# Shaping a minibinder against the protein P40896

The target was the protein with UniProt accession P40896.

Target sequence: MLMPKSVALLRIRYTLEAALARGFTTVRDCGGAEGFLKAEIRQGSLNGPRLITCGHAISQTGGHGDLRSGALPASAFDSCSCHFGQVGVVADGVPECYKAAREEFRRGADFIKIMGGGGVASPTDKISNKQFCDDEIKALVDVANSYHTYVTAHAYTAEAIQNCIKLGVKGIEHGNLLDERTAELMAELGCYLTPTLVTYKVMGSDQFSAFLGPENSRKNTEVLYKGIDAMKIAQKKKVKICFGSDLLGPLYGYQTQEFRIRGKVQTTQEILLSATVTPAEMNGLGDKLGQIKPGFIADLLMMKSNPLDDITILDEPESNILFVMKEGRIY

The site lay near its C-terminus, on a surface of strands, loops and part of a helix. The binder was an 80-residue miniprotein.

Starting sequence: GSKVRITIYILTGVSPELAEKLKEALKELAKELGAKLEVEIRVENGIIKLEVKIDSPEAEKLAEEILMLLFELIYELMEE

A model of the two together, with the target as the first chain:
Amino acid sequence: MLMPKSVALLRIRYTLEAALARGFTTVRDCGGAEGFLKAEIRQGSLNGPRLITCGHAISQTGGHGDLRSGALPASAFDSCSCHFGQVGVVADGVPECYKAAREEFRRGADFIKIMGGGGVASPTDKISNKQFCDDEIKALVDVANSYHTYVTAHAYTAEAIQNCIKLGVKGIEHGNLLDERTAELMAELGCYLTPTLVTYKVMGSDQFSAFLGPENSRKNTEVLYKGIDAMKIAQKKKVKICFGSDLLGPLYGYQTQEFRIRGKVQTTQEILLSATVTPAEMNGLGDKLGQIKPGFIADLLMMKSNPLDDITILDEPESNILFVMKEGRIY
Amino acid sequence: GSKVRITIYILTGVSPELAEKLKEALKELAKELGAKLEVEIRVENGIIKLEVKIDSPEAEKLAEEILMLLFELIYELMEE
Repeated sequence: MLMPKSVALLRIRYTLEAALARGFTTVRDCGGAEGFLKAEIRQGSLNGPRLITCGHAISQTGGHGDLRSGALPASAFDSCSCHFGQVGVVADGVPECYKAAREEFRRGADFIKIMGGGGVASPTDKISNKQFCDDEIKALVDVANSYHTYVTAHAYTAEAIQNCIKLGVKGIEHGNLLDERTAELMAELGCYLTPTLVTYKVMGSDQFSAFLGPENSRKNTEVLYKGIDAMKIAQKKKVKICFGSDLLGPLYGYQTQEFRIRGKVQTTQEILLSATVTPAEMNGLGDKLGQIKPGFIADLLMMKSNPLDDITILDEPESNILFVMKEGRIY
Repeated sequence: GSKVRITIYILTGVSPELAEKLKEALKELAKELGAKLEVEIRVENGIIKLEVKIDSPEAEKLAEEILMLLFELIYELMEE
């Protein structure tokens, strides 16, 4: 998916304003949103959620964050873009991993995102792949630790997840194929899981199945059905679960459907905590965000109905949100 | 006179301290507005259930004003 940077920037404004209107007062972006957007939102040049950003997702050559077709030259990597601009960068070997992570922090990143396993929508990998050597992952973790923050990793399989978290990775994005042993280890190490079930449901629908090629459609189907079971395992083992949607490009409008899907496997209180308290803690903001207490930042939603009685009202924000407050300002 | 009952749930990590400050602030607001307000507060498992009963000829209009004032009051209490 290639587009000029000027078009990507115009779409970013629209996307951020829409996310805030849907009630997301803070968003963590795992690729494409550069740190300069935070300054624009703080200055009031853009209306949008508070951003927590990684800049670019870091991938090995041919990995999930490497969106080049196999027919393109290696130099084509930098032409990849989406709603937030370029999604990923490639780094091979320990020195390149050091440099890539430091460059993201130089550009304003709050954390490091890596591709620790294969993906669904990428052209040159398999879900079963582990990605990066142990020394490379350790290098990325060392850089993040030196900046007093964390690494989160895209990973589906138990093997990829265990490899990442044993090397110091704090967060796992997706995790659709984790097993009980992996969940136990995640809980023991204090790791966070961010499931993103809506993206697989939407990408597998009749409306969007053509977006994926035949091989990616098979990958998507595999992760769709196992993700619900994985979330049940993670809940049983008391893994810290955060809210996420992982929607690409034109699919951002479906982000609130994640609330509805989670209603089938989590209690309404668990869902609300996963979108408020738990992600604030993950990002070192647990004493400032996610709760309605004196001394906390005033990010508030006023709703027509109680989501503890019916979580699906959060999937209908235009009908159910009366007011959105971010940092004391009503939007 | 018209009678309106508003039931408000305040969710996610709410402290008993905030609940008591809200109760006190609503009592002061009722005195300033001259409205007949009955306020009941219950706190369970970090959730505040607030019931406000309004007995006024313009109860529905006053209910809307109270909702906005509560929103602003919660903001002020969080800033303090």

All structures and binding outcomes described here came from computational prediction, not from measurement. Each mutant was made from, and compared with, the best design so far, called the parent. All substitutions were in the binder, and residues numbered above 80 belong to the target.

## 1. E44R+K53R

In the computational screen, E44R+K53R was predicted to weaken binding. It reversed a charge on the binder's second strand and exchanged one basic residue for another on the third. Neither the starting design nor the mutant could be placed reliably on the target, so no contacts explained the decline. The parent was kept.

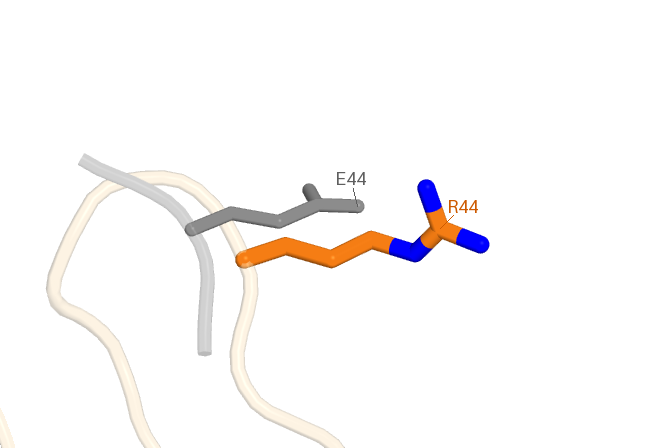
Close-up of E44R, with the old side chain gray and the new one orange; target residues, blue in close-ups, are too distant to appear. Each close-up shows one of several predicted models, with close polar atoms joined by dashes; the text follows the consensus of the predictions, so the two can differ.

## 2. I10V+K61R

Against the target, the I10V+K61R form was predicted to perform on a par with the parent. Both changes were conservative, trimming a methyl group from the binder's first strand and keeping a positive charge on its second helix. The binding mode remained uncertain, and neither was carried forward.

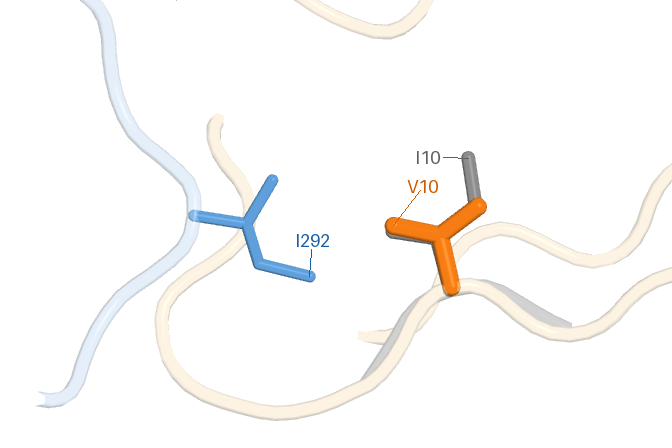
Close-up of I10V with target residue I292.

## 3. I10F+T12P+K36E

With I10F+T12P+K36E, the modelled interaction was undermined. The mutant placed a bulky ring on the first strand, a rigid proline in the following loop and an opposite charge in another loop. Without a dependable complex to inspect, the loss could not be traced to any contact. The starting design remained the parent.

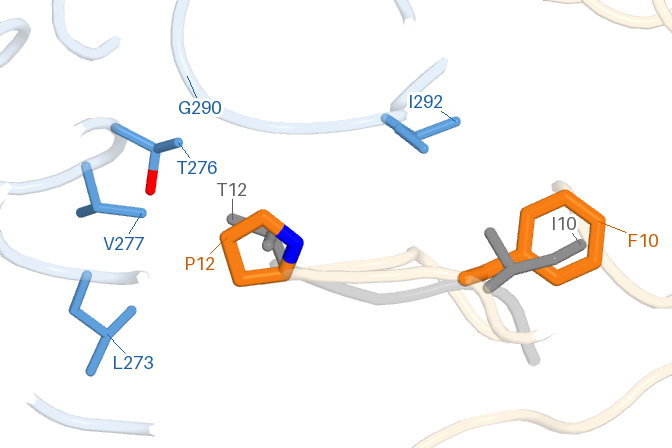
Close-up of T12P and I10F with target residues L273, T276, V277, G290 and I292.

## 4. K21R+L33F+K53R

For K21R+L33F+K53R, predicted affinity was similar to the parent's. The arginines preserved positive charges on the first helix and third strand, while F33 enlarged a hydrophobic side chain on that helix. The binder still had no well-defined position on the target, and the mutant was set aside.

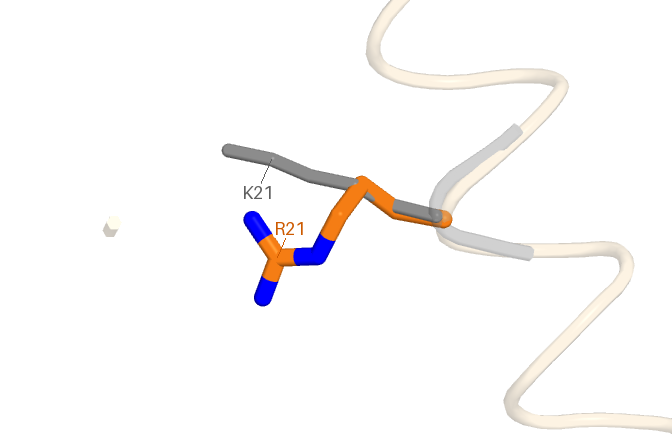
Close-up of K21R, with no target residue near enough to draw.

## 5. I10V+T12P+K36E

The screen predicted that I10V+T12P+K36E would strengthen binding. A credible complex now emerged: binder V10 rested against target I292, and the backbone of binder P12 hydrogen-bonded to the backbone of that same residue. E36 made no consistent contact.

Proline restricts backbone motion, so it may have held the loop in a shape suited to this bond, although T12P was never tested alone. Position 10 offered a cleaner comparison, because this mutant differed from mutant 3 only in having valine rather than phenylalanine there. The ring was plausibly too bulky beside I292. This mutant became the parent.

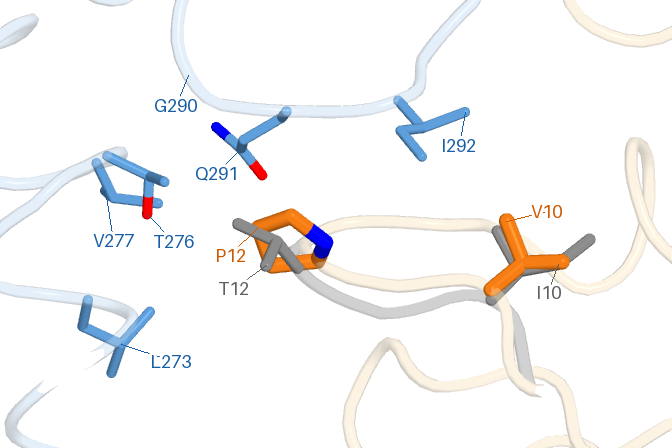
Close-up of T12P and I10V with target residues L273, T276, V277, G290, Q291 and I292.

## 6. P12L+M78F

The P12L+M78F form performed far worse than the parent in the prediction and could no longer be positioned with confidence. In the parent, P12 had bonded to the target backbone, while M78, on the second helix, had nestled among target I292, F296, A298 and L300 and made a backbone hydrogen bond with G295.

Leucine may have loosened the loop, or a rigid ring may have fitted poorly where flexible methionine could adapt. The effects could not be separated, and both substitutions were dropped.

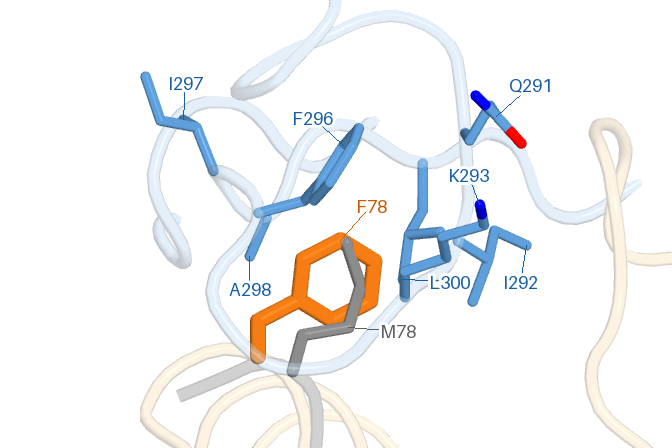
Close-up of M78F with target residues including I292, F296, A298 and L300.

## 7. P12D+F71I

With P12D+F71I, the computed interaction was severely undermined, and the binding mode became uncertain. F71, on the binder's second helix, had covered a hydrophobic patch formed by target L300, M302, F323, M325 and I330. The smaller, branched isoleucine might not span that patch, while aspartate both freed the loop and brought a charge near nonpolar I292. Either could have caused the loss, and the parent stood.

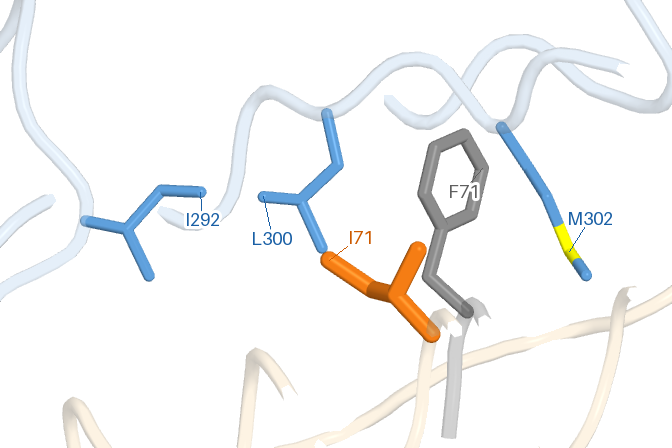
Close-up of F71I with target residues I292, L300 and M302, the old binder laid onto the new pose.

## 8. V10I+L11F+E36K

Mutant V10I+L11F+E36K had higher predicted affinity than the parent. On the first strand, L11 had touched only target L308, whereas F11 also reached Q269, L272 and L273. The restored I10 still lay against I292, and position 36 remained without a stable partner. Elsewhere, binder P12 gained packing against target L273 and V277, and binder N45 gained a backbone hydrogen bond to Q269.

An aromatic ring bridging target leucines was the likeliest explanation, though the two reversions may have contributed. All three substitutions passed into the new parent.

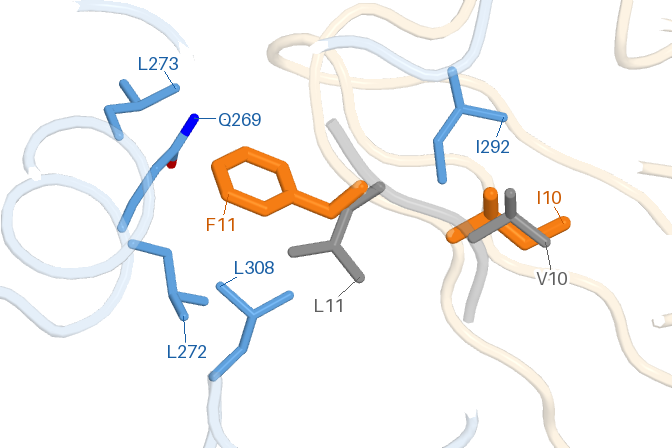
Close-up of L11F and V10I with target residues Q269, L272, L273, I292 and L308.

## 9. F11L+L70M+I74F

In the screen, F11L+L70M+I74F probably weakened predicted binding. L11 only grazed target L272 and I292, and neighbouring P12 lost both its packing against V277 and its hydrogen bond with I292. On the second helix, M70 brushed target M302 where L70 had made no lasting contact, and F74 added I292 to the L300 contact made by I74. Binder I8 and Y9 also picked up target M302 and S305, respectively.

These additions apparently did not offset the losses around position 11, and the parent was retained.

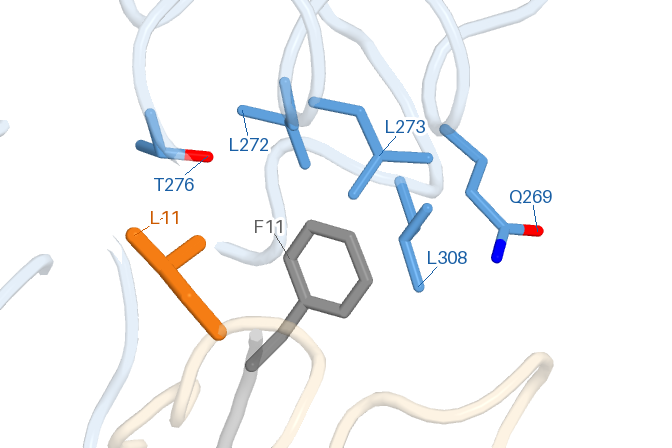
Close-up of F11L with target residues Q269, L272, L273, T276 and L308.

## 10. K36E+K53R

Against the target, the K36E+K53R form was computed to do about as well as the parent. Neither position engaged the target consistently before or after, which may be why even a charge reversal was tolerated. Binder E80 gained contact with target P294, while P12 lost L273 and F71 lost L301. Neither substitution was kept.

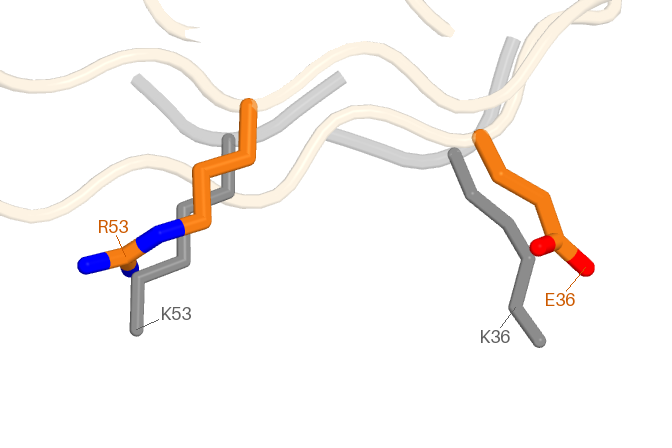
Close-up of K36E and K53R, with no target residue within drawing range.

## 11. L67Y

L67Y left the modelled strength of the interaction essentially undisturbed. Leucine at this second-helix position had leaned on target M302, and tyrosine kept that contact while extending to L322. The extra packing may have been offset by the cost of accommodating a polar hydroxyl. The parent kept L67.

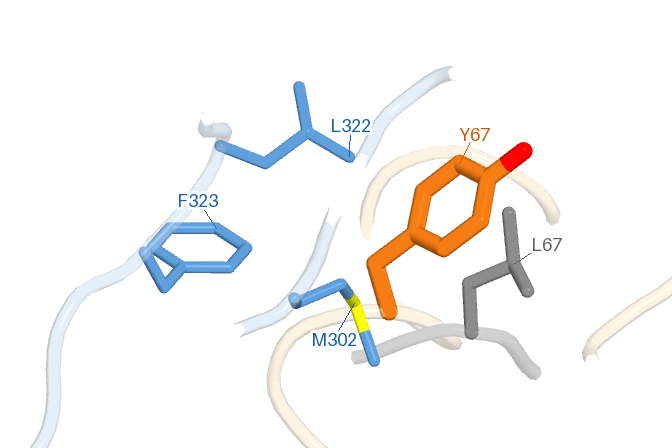
Close-up of L67Y with target residues M302, L322 and F323.

## 12. T7E+F11L+P12D

For T7E+F11L+P12D, predicted affinity was far lower than the parent's, and no reliable complex remained. T7, on the first strand, had had no regular target partner. By contrast, F11 had lain against target Q269, L272, L273 and L308, and P12 had met L273 and V277 while bonding to I292.

Removing the ring and placing a charge beside this largely nonpolar surface plausibly disrupted the strand and loop together. This agreed with mutants 7 and 9, without isolating any substitution. The mutant was discarded.

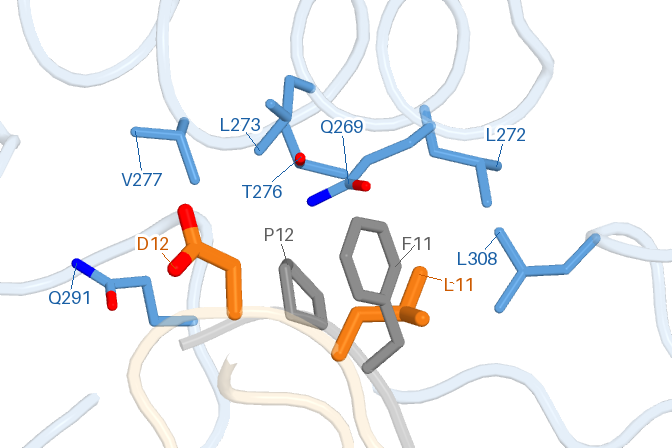
Close-up of P12D and F11L with target residues including Q269, L272, L273, V277 and L308.

## 13. S2D+L33F+K61R

S2D+L33F+K61R was predicted to strengthen binding greatly. None of these positions, on the first strand, first helix and second helix respectively, held a target contact before or after, so their own contacts did not explain the gain.

The interface nevertheless shifted. Binder I8 gained target M302, and Y9 met K304 and formed a backbone hydrogen bond with M303. F11 left L308 and now sat against L272, T276 and L301, bonding to the L301 backbone. P12 left L273 and V277 and lay against T276, G290, Q291, I292 and L300.

The substitutions may have indirectly favored pairing between binder and target strands. L33F and K61R had each appeared in neutral mutants of the starting design, but that different background did not justify crediting S2D alone. All three entered the new parent.

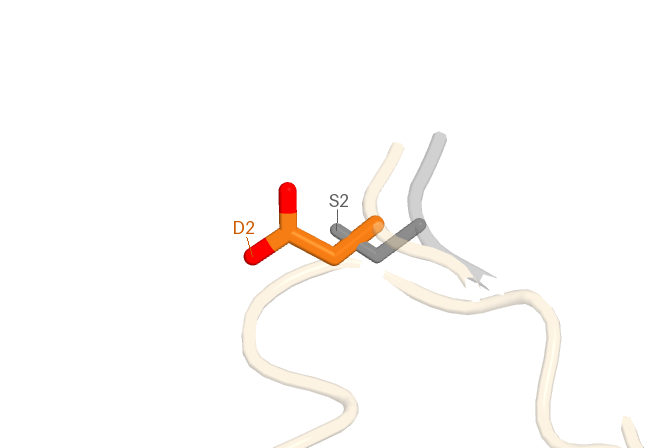
Close-up of S2D, the old binder laid onto the new pose, with no target residue close enough to show.

## 14. F11M+P12L

The F11M+P12L form was predicted to perform far worse than the parent, and its placement became unreliable. It replaced both the ring that had rested on target L272, T276 and L301 and the proline tucked beside G290, Q291 and I292. Both replacements were hydrophobic, which suggested that shape and rigidity mattered here beyond nonpolar character. The parent was unchanged.

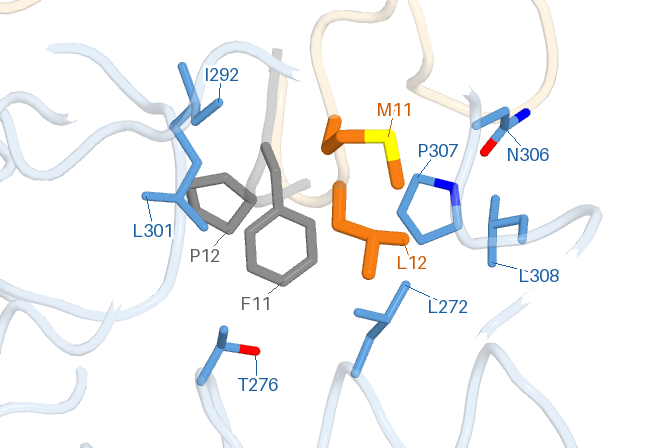
Close-up of F11M and P12L with target residues including L272, T276, I292 and L301.

## The final design and what the predictions favored

The best design was mutant 13, with far stronger predicted binding than the start and a confidently modelled interface. Its net substitutions were S2D+L11F+T12P+L33F+K61R.

Final sequence: GDKVRITIYIFPGVSPELAEKLKEALKELAKEFGAKLEVEIRVENGIIKLEVKIDSPEAERLAEEILMLLFELIYELMEE

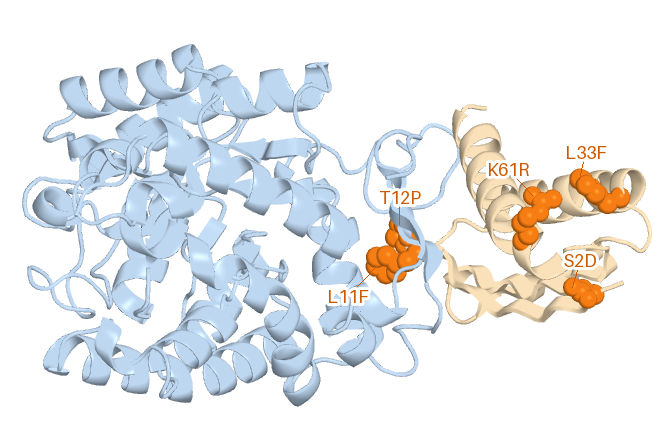
The final complex, with the target pale blue, the binder pale orange and side chains that differ from the start as orange spheres.

The predictions favored a binder strand paired with the target backbone, through Y9 to M303 and F11 to L301, followed by a loop in which G13 and S15 bonded to the backbone of target I292. The preferred side chains were isoleucine or valine at 10, phenylalanine at 11 and proline at 12. Alongside, the binder's second helix covered the hydrophobic surface around target L300, M302, F323 and M325, with aromatic F71 and flexible M78 supported by L67, M68, I74 and Y75. Tyrosine was tolerated at 67, and D2, F33 and R61 were favored as a group despite lying outside the interface.

The predictions argued against phenylalanine at 10. They also disfavored every mutant that gave up F11, P12, F71 or M78, although those losses always came with other substitutions.